The target is an HTH deoR-type domain-containing protein from bacteria, and its sequence is: MSLKKMTRIDKISQLLIAKTGVSIRELAVELGVSEITIRRDLKQLEQQGTVKLINGVAIHRAAQNPHSTLPEYNLDYEVLHFGDRKARIGKKAASLIEPNDVIAIDTGSTCSYLTQNLPSGVHLTVLTYCMNTLAQLTTHPNYDVICAGGYLYPNTRMFYSPEGISLINRTCVNKAFLSTAGISGKLNVTCVAPHEMNAKSALMESSQTKILLLDSSKFRKICPTTFAYLSDFDIIVTDDELSAEWQGYIADLGIQLLLA
The binder is a nanobody, a single antibody domain of 122 residues, which starts as: QVQLQESGGGLVQAGGSLRLSCAVSGSTFGIFYVGWYRQAPGKQREFVASIERVGFIFYRDSVKGRFTISRDNAKNTVYLQMNSLKPEDTAVYYCNAVKYFNNNEENFAVYWGQGTQVTVSS

The two are predicted to dock like this:
Amino acid sequence: MSLKKMTRIDKISQLLIAKTGVSIRELAVELGVSEITIRRDLKQLEQQGTVKLINGVAIHRAAQNPHSTLPEYNLDYEVLHFGDRKARIGKKAASLIEPNDVIAIDTGSTCSYLTQNLPSGVHLTVLTYCMNTLAQLTTHPNYDVICAGGYLYPNTRMFYSPEGISLINRTCVNKAFLSTAGISGKLNVTCVAPHEMNAKSALMESSQTKILLLDSSKFRKICPTTFAYLSDFDIIVTDDELSAEWQGYIADLGIQLLLA
Amino acid sequence: QVQLQESGGGLVQAGGSLRLSCAVSGSTFGIFYVGWYRQAPGKQREFVASIERVGFIFYRDSVKGRFTISRDNAKNTVYLQMNSLKPEDTAVYYCNAVKYFNNNEENFAVYWGQGTQVTVSS
Repeated sequence: MSLKKMTRIDKISQLLIAKTGVSIRELAVELGVSEITIRRDLKQLEQQGTVKLINGVAIHRAAQNPHSTLPEYNLDYEVLHFGDRKARIGKKAASLIEPNDVIAIDTGSTCSYLTQNLPSGVHLTVLTYCMNTLAQLTTHPNYDVICAGGYLYPNTRMFYSPEGISLINRTCVNKAFLSTAGISGKLNVTCVAPHEMNAKSALMESSQTKILLLDSSKFRKICPTTFAYLSDFDIIVTDDELSAEWQGYIADLGIQLLLA
Repeated sequence: QVQLQESGGGLVQAGGSLRLSCAVSGSTFGIFYVGWYRQAPGKQREFVASIERVGFIFYRDSVKGRFTISRDNAKNTVYLQMNSLKPEDTAVYYCNAVKYFNNNEENFAVYWGQGTQVTVSS
């Protein structure tokens, strides 16, 4: 590994901030130490008020909200609520698909819900660079599947390679369904990594209709890499908790907005 | 915490060269890429170049062929060699790093350095 390693306590804290809950066994395996060592570290963090242990699962507390009386309920509610938003968005987006379409499906959890709602019993051609989407498509005998393969990124389950980009560029797509990590106040549509920018740009350039899927929590979030501007999209599918301000921006750009 | 320290900026005449360095320290486990962004006065920050842990390198089109990103793994340092500099390259250059945590694509952290000024005079 070319980068300096974090301290064990730093790693525990970052894992718990990133996830709703992590078991003691999972932490021990990830960090290469004993469960006893993990329990000792978590006891220290619990005494500091930043962690709570429930049946062997460590949960990061929202310690910066002193008025919260049920922090684990708040975290569970938010996770379930956002999952419901993504499911509704995926279902609404699937309604845009017509028999014999050539579609492209981007990576990301919201696009994963679209994939779960693809119509059975019709023919589609589906281009993907997501491992999980590829696996789900095998349950549809009437689909032709194009996989833009390459190196598999474990966190996003995305394939990437220059050869995969060339494959996308040679494909004529009717409808491309893209995800985003956030849309800035200046209407930049952003992603995390530069390789995502290359793949998403290729997908947009190869498609006739460009459809953006995001839950409303992604509005006013900024990631390092801009891959598009909001005006580049034909259709946006989001949840009905989108603010009136943002609905206005979308309407002013002439973009079709679908509220799920 | 990840800490990023840039150096190597300065004033240079058009056609000249500079080499920027970004020293990466702190809790560096899981850093996925290190890259350079720049921001000129009155403009939005824009991508310049990046190098991923697995070796993929990406450039903004306008710098391709003039800029070279590289790394020294022993020193935890990423370099941006900037040749054939133009007045349009004048900006504050920021080092950037991203970490993913092992549970899903929405679990990441973004880190920025304080920036180093590059000024290219005509």

Residues are numbered sequentially along each chain as shown, not by an antibody numbering scheme. All structures here, and every gain, loss or tie in binding, are computer estimates, not laboratory measurements.

The site on the target combines strand residues such as Tyr151, Tyr153 and Tyr160, a helical stretch around Pro194 and His195, and loops carrying Asn155, Thr156, Val192 and Pro224. In the starting model, the binder's CDR1 and CDR2 cover the tyrosines and the helix, mostly with aromatic side chains. Its CDR3 reaches the loops, where binder Glu106 also pairs with the target's Lys86 and Lys218. Framework residues Tyr37, Gln44, Phe47 and Trp112 complete the contact.

## Trial 1: positions 28, 56, 101 and 108

Four swaps go in together: Thr28→Leu in CDR1, Phe56→Pro in CDR2, and Phe101→Tyr and Phe108→Tyr in CDR3. Thr28 has no lasting contact. Phe56 lies against the target's Tyr151, Tyr153 and Tyr160, Phe101 grazes Asn155, and Phe108 sits against Val192 and Cys223.

The variant is a poorer predicted binder than the starting design, which remains the current lead. Pro56 loses target Tyr160, while Tyr108 keeps both of its partners. Proline's smaller, non-aromatic surface may contribute, but four swaps together assign no blame.

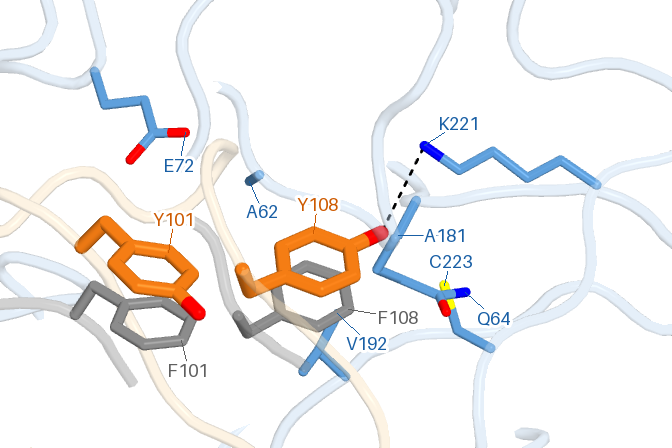
Phe108→Tyr and Phe101→Tyr, with old side chains gray, new ones orange and target residues, including Val192 and Cys223, blue. These views use one predicted model apiece and draw its polar contacts as dashes; the text follows the consensus of the predictions, so the two can differ.

## Trial 2: position 101

Phe101→Tyr is now tried alone. In the current lead, Phe101 only grazes the target's Asn155.

Computed binding is essentially unchanged, and the lead stays. Tyr101 has no lasting contact, although the binder shifts slightly in its modelled position. A side chain with so little to hold probably has little to lose.

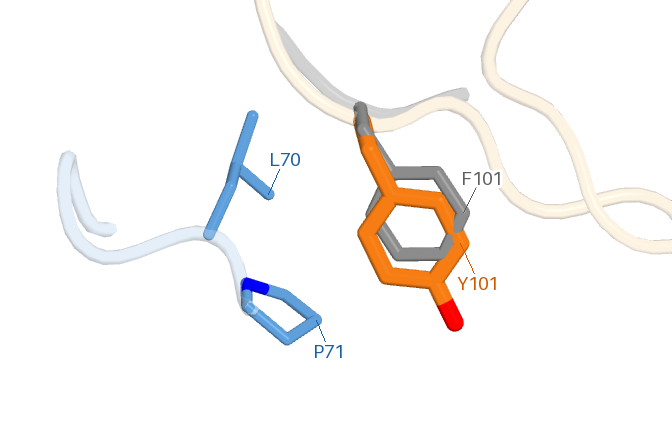
Phe101→Tyr near target Leu70 and Pro71, with the old binder laid onto the new pose.

## Trial 3: positions 58, 96, 99 and 108

This trial combines Phe58→Leu in CDR2 with Asn96→Trp, Lys99→Ser and Phe108→Tyr in CDR3. Phe58 covers the target's Tyr160, Pro194, His195 and Asn198. Asn96 lightly meets Pro224, Lys99 touches nothing lasting, and Phe108 rests against Val192 and Cys223.

The set is expected to reduce affinity severely, so the lead is kept. The model gives no trustworthy placement for the new side chains, so their contacts cannot be read. Bulky Trp96 may be hard to fit where a small polar residue sat, but the trial does not isolate it.

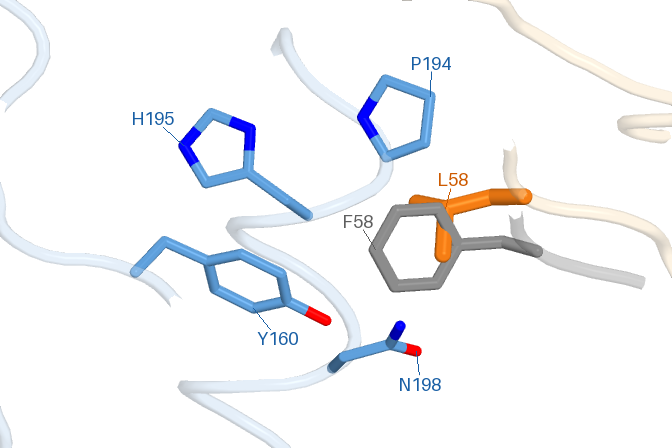
Phe58→Leu beside target Tyr160, Pro194, His195 and Asn198.

## Trial 4: positions 28, 29, 56 and 108

Thr28→Leu, Phe56→Pro and Phe108→Tyr return, joined by Phe29→Asp in CDR1. Neither Thr28 nor Phe29 has a lasting contact. Phe56 still covers the three target tyrosines, and Phe108 still meets Val192 and Cys223.

Predicted affinity comes out level with the current lead, which is retained. Pro56 now keeps only target Tyr160, and Tyr108 only Val192. Binder Glu106 loses its salt bridge with Lys218, while Ser50, Ala109 and Val110 gain contacts with Pro194, Tyr73 and Glu72. These gains may offset the losses.

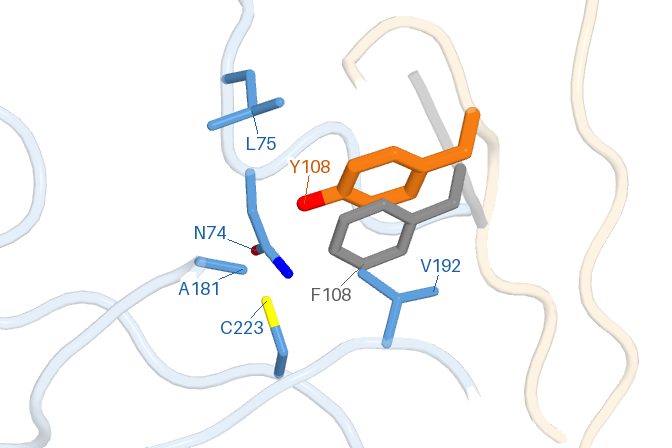
Phe108→Tyr near target Val192 and Cys223.

## Trial 5: position 103

A single CDR3 swap, Asn103→Gly, removes a side chain that only skims the target's Ala18.

The result is computed to be neither favorable nor unfavorable, and the lead does not change. Gly103 skims target Ile54 instead. Losing a side chain with such slight contact plausibly costs little.

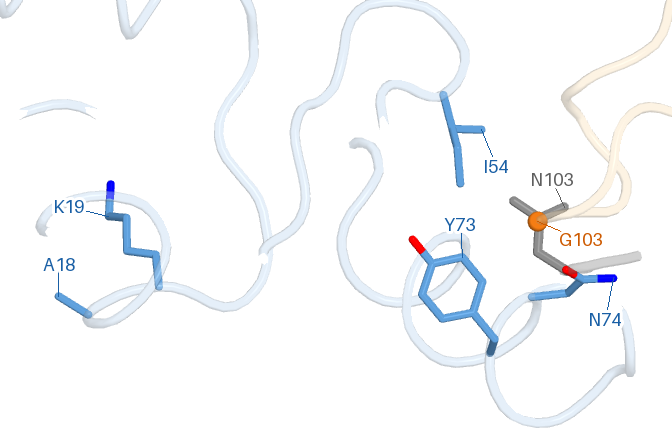
Asn103→Gly near target Ala18 and Ile54.

## Trial 6: position 100

Tyr100→Asp puts a small, charged residue where an aromatic CDR3 side chain lies against the target's Asn155, Thr156 and Val192.

Computed binding goes up, and the Asp100 variant becomes the current lead. Asp100 itself only skims target Leu70 and Pro71. As the binder resettles, Phe101 moves against Thr156 and Val192, and Phe32 reaches Asn155. The gain may therefore come from Phe101 filling in, not from aspartate's own contacts.

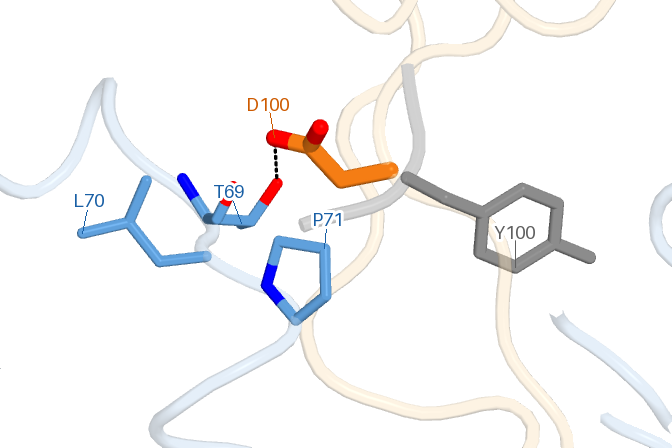
Tyr100→Asp near target Leu70 and Pro71, with the old binder laid onto the new pose.

## Trial 7: positions 33, 101, 104 and 105

The swaps are Tyr33→Trp in CDR1 and Phe101→Leu, Asn104→Tyr and Glu105→Gln in CDR3. Tyr33's side chain hydrogen-bonds to the backbone of target Val192 and rests on Ala193 and Pro194. Phe101 makes a backbone hydrogen bond to Asn155 and lies against Thr156, Val192, Ala193 and Glu196. Asn104 lightly meets Asn74 and Ser109, and Glu105 sits near the like-charged Glu196.

This is predicted to be a far weaker binder, so the lead stands. Trp33 covers Val192 through His195 but loses the hydrogen bond. Leu101 loses its contacts, Tyr104 gains Pro154, and Gln105 touches nothing lasting. The lost hydrogen bond and aromatic contact offer a plausible reason, though not a separable one.

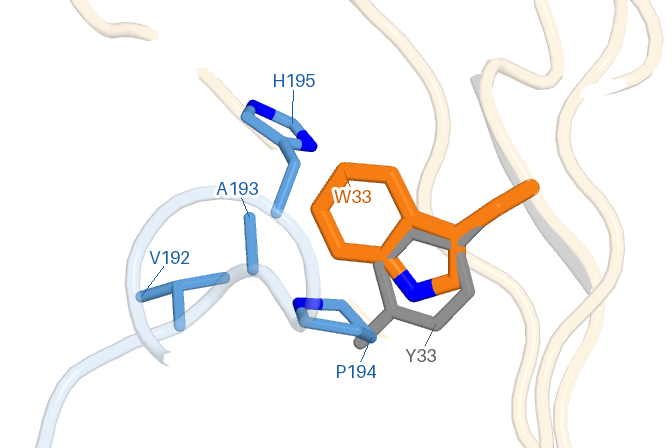
Tyr33→Trp beside target Val192, Ala193, Pro194 and His195, with the old binder laid onto the new pose.

## Trial 8: positions 54 and 101

Val54→Ile in CDR2 is paired with Phe101→Tyr. Val54 rests on the target's Tyr151. Phe101 has the same contacts as before the previous swaps: the backbone hydrogen bond to Asn155, and Thr156, Val192, Ala193 and Glu196.

The pair is expected to enhance affinity and becomes the current lead. Tyr101 keeps the backbone bond and most neighbors, and adds a hydrogen bond to target Glu196. Ile54 only skims Tyr153. Tyrosine's polar group may suit Glu196; the same swap was neutral in Trial 2, where position 101 had little contact.

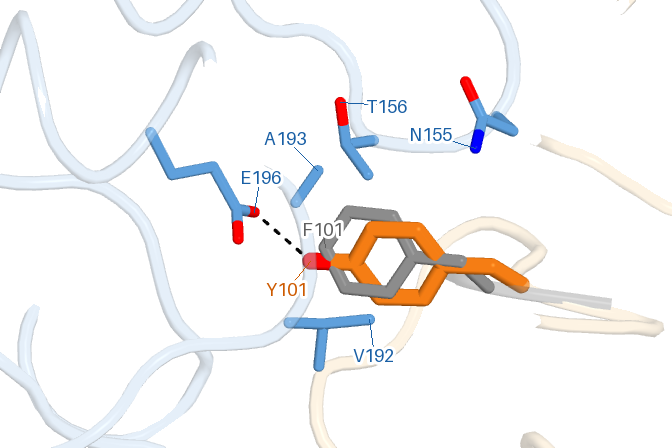
Phe101→Tyr among target Asn155, Thr156, Val192, Ala193 and Glu196.

## Trial 9: positions 29, 53, 100 and 104

Phe29→Ser, Arg53→Asn, Asp100→Tyr and Asn104→Ser are made together, restoring the original tyrosine at position 100. Phe29, Arg53 and Asp100 have no lasting contact, and Asn104 only skims the target's Asn74 and Leu75.

The combination is a better predicted binder and takes over as the current lead. Tyr100 lies against target Asn155 and Thr156, while Ser29 and Asn53 remain without contact. Glu106 gains a salt bridge with Lys86 and a hydrogen bond to Ser109, although Tyr101 loses its backbone bond to Asn155. The new pairing of opposite charges may help, but no single swap earns the credit.

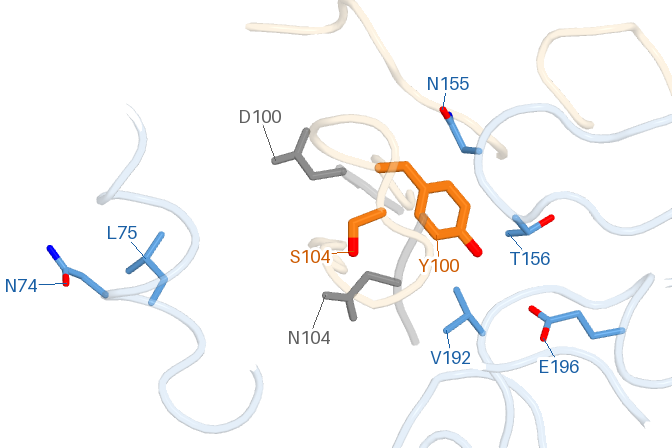
Asp100→Tyr and Asn104→Ser near target Asn155 and Thr156.

## Trial 10: positions 50 and 101

Ser50→Thr in CDR2 accompanies Tyr101→Leu. Ser50 lightly meets the target's Pro194, and Tyr101 no longer has a lasting contact.

Affinity is predicted to fall, leaving the lead in place. Thr50 sits more firmly against Pro194, Leu101 touches nothing lasting, and Glu106 gains a salt bridge with target Lys218. These contacts do not explain the loss.

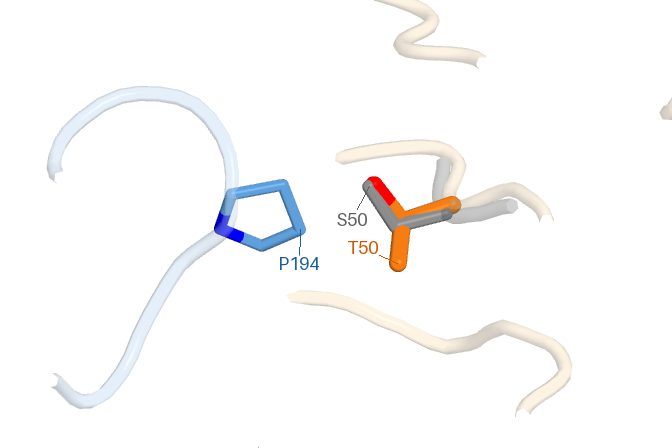
Ser50→Thr beside target Pro194.

## Trial 11: positions 58 and 100

Phe58→Tyr adds a polar group in CDR2, and Tyr100→Phe removes one in CDR3. Phe58 lies against the target's Tyr160 and His195, Tyr100 against Asn155 and Thr156.

The double swap is computed to be unfavorable, and the lead remains. Tyr58 keeps both partners and adds a hydrogen bond to target Tyr153. Phe100 keeps Asn155 but trades Thr156 for Val192. Losing tyrosine's polar group near Thr156 may matter, but the two swaps are not separated.

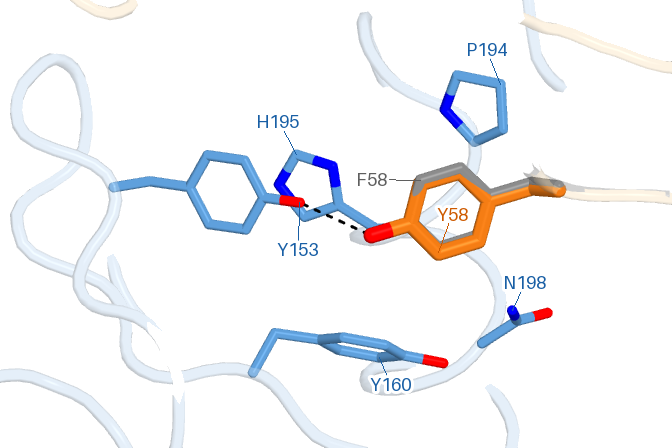
Phe58→Tyr near target Tyr153, Tyr160 and His195, with the old binder laid onto the new pose.

## Trial 12: positions 103 and 106

Asn103→Arg and Glu106→Ser both alter CDR3. Asn103 skims the target's Asn155, while Glu106 holds the salt bridge with Lys86 and the hydrogen bond to Ser109.

The variant is expected to bind about as well as the current lead, which is kept. Arg103 ends near the like-charged target Arg157. Ser106 gives up both polar contacts and rests against Asp76. The contacts alone would suggest a loss, and they do not explain the tie.

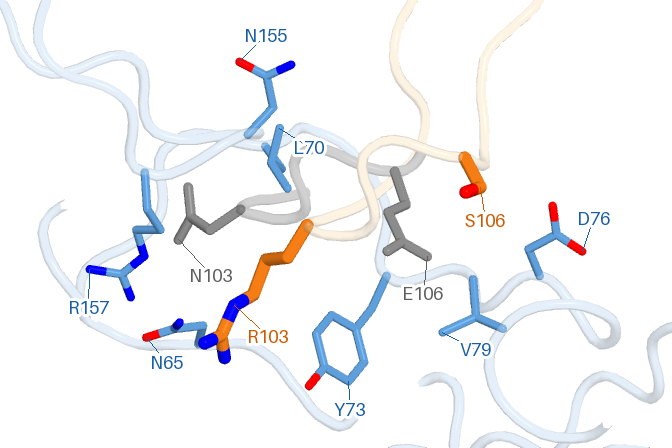
Glu106→Ser and Asn103→Arg near target Asp76, Asn155 and Arg157.

## Trial 13: positions 32 and 58

Phe32→Met in CDR1 and Phe58→Ile in CDR2 replace two aromatics with flexible or branched hydrophobics. Phe32 covers the target's Tyr153 and His195; Phe58 covers Tyr160 and His195.

No real change in binding is predicted, so the lead holds. Met32 keeps only His195, while Ile58 exchanges Tyr160 for Pro194. Nearby, Ile54 reaches target Tyr153 and Phe56 reaches Tyr160. Retained hydrophobic contact may account for the balance.

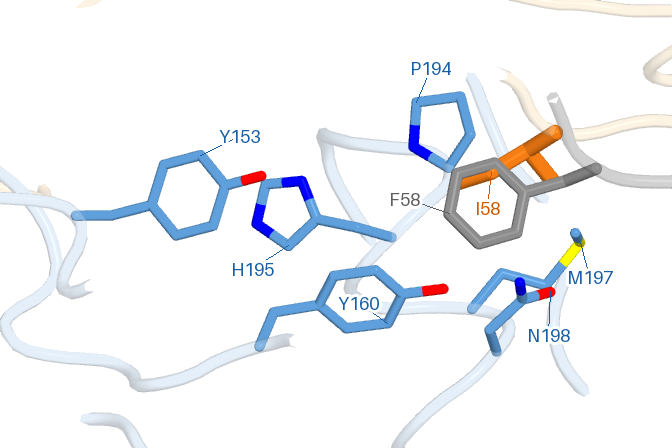
Phe58→Ile near target Tyr160, Pro194 and His195.

## Trial 14: positions 28, 54, 103 and 105

Thr28→Leu, Ile54→Phe, Asn103→Gly and Glu105→Pro are combined. Thr28 has no lasting contact, Ile54 rests on the target's Tyr151, Asn103 skims Asn155, and Glu105 lies against Thr156.

Computed binding goes down sharply, and the lead is unchanged. Yet Phe54 gains target Tyr153 and Pro154, and Pro105 keeps Thr156, so the contacts do not explain the drop. Proline's rigidity in CDR3 is one possible cause.

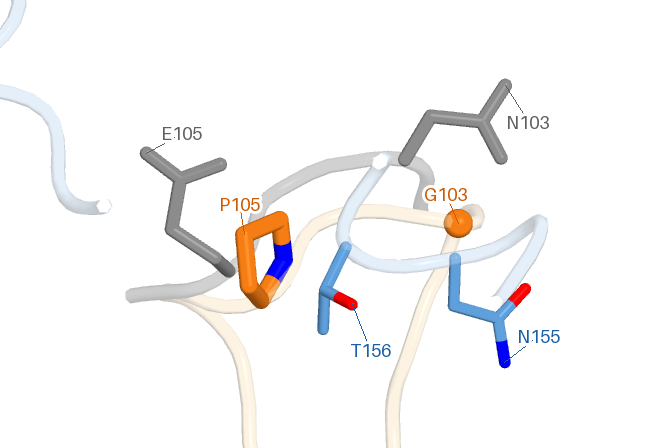
Glu105→Pro and Asn103→Gly near target Asn155 and Thr156, with the old binder laid onto the new pose.

## Trial 15: positions 56 and 96

Phe56→Val shortens a CDR2 side chain resting on the target's Tyr151. Asn96→Phe enlarges a CDR3 residue that lightly meets Pro224.

The pair is predicted to be a much weaker binder, and the lead stays. Neither new side chain has a reliable modelled position. As with Trp96 in Trial 3, the bulk of Phe96 may be poorly accommodated, though Val56 could contribute.

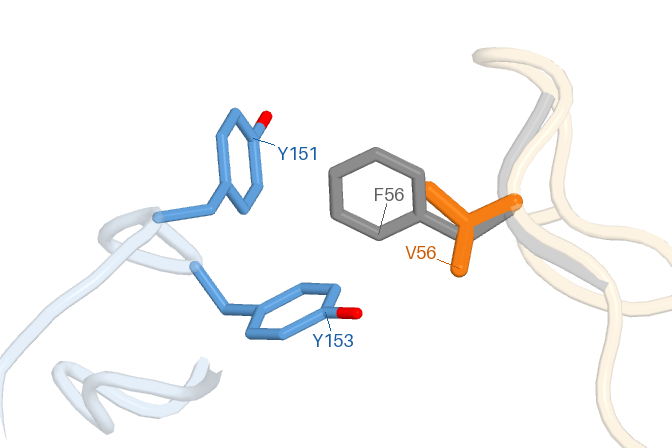
Phe56→Val near target Tyr151 and Tyr153, with the variant laid onto the earlier design's pose.

## Trial 16: positions 33 and 110

Tyr33→Glu changes CDR1, and Val110→Pro changes CDR3. Tyr33 hydrogen-bonds to the backbone of target Val192 and rests on Ala193 and Pro194. Val110 lies against Pro224.

A large loss of affinity is predicted, so the lead is retained. Glu33 only skims Ala193, Pro194 and His195, without the hydrogen bond, and Pro110 loses Pro224. Replacing an aromatic with a charged side chain plausibly hurts here, but Pro110 may share the blame.

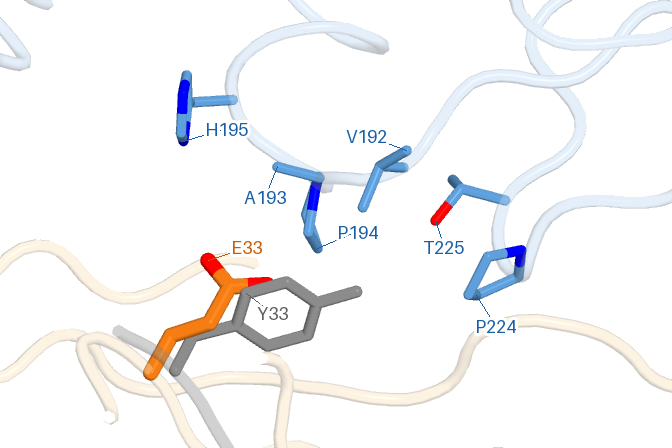
Tyr33→Glu near target Val192, Ala193, Pro194 and His195.

## The overall best

The lead from Trial 9 is the overall best, and it is predicted to bind far more strongly than the starting design: QVQLQESGGGLVQAGGSLRLSCAVSGSTSGIFYVGWYRQAPGKQREFVASIENIGFIFYRDSVKGRFTISRDNAKNTVYLQMNSLKPEDTAVYYCNAVKYYNNSEENFAVYWGQGTQVTVSS

It differs by Phe29→Ser, Arg53→Asn, Val54→Ile, Phe101→Tyr and Asn104→Ser; Tyr100 is back to its original identity.

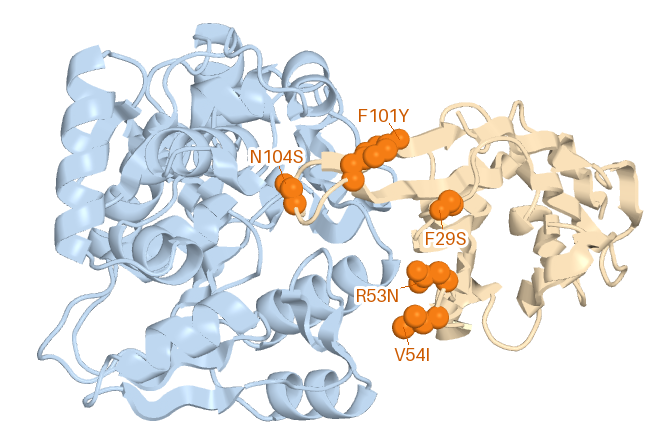
The whole final complex, with the target pale blue, the binder pale orange and side chains that differ from the start as orange spheres.

## What this target wants from a binder

The predictions favor keeping Tyr33, which joins aromatic contact to a hydrogen bond with the target's Val192 backbone. Trp and Glu there both accompany large losses, though always with other swaps. Around the target's tyrosines and His195, they favor hydrophobic side chains at positions 32, 54, 56 and 58. Some exchange is tolerated, as Met32 with Ile58 shows, but larger Phe54 appears only in a poor combination.

In CDR3, Tyr100 suits Asn155 and Thr156 in the final design, although Asp100 helped in an earlier one, so its value depends on context. Tyr101 looks safer than leucine. Phe108 is worth keeping, since tyrosine there never accompanies a gain. Glu106 offers charge pairing with Lys86, yet its loss was tolerated alongside Arg103. Position 103 seems permissive.

The clearest cautions are large aromatics at position 96 and, less certainly, proline at 105 or 110. Framework residues Tyr37, Gln44, Phe47 and Trp112 also carry contacts, but were never varied, so keeping them is the cautious choice.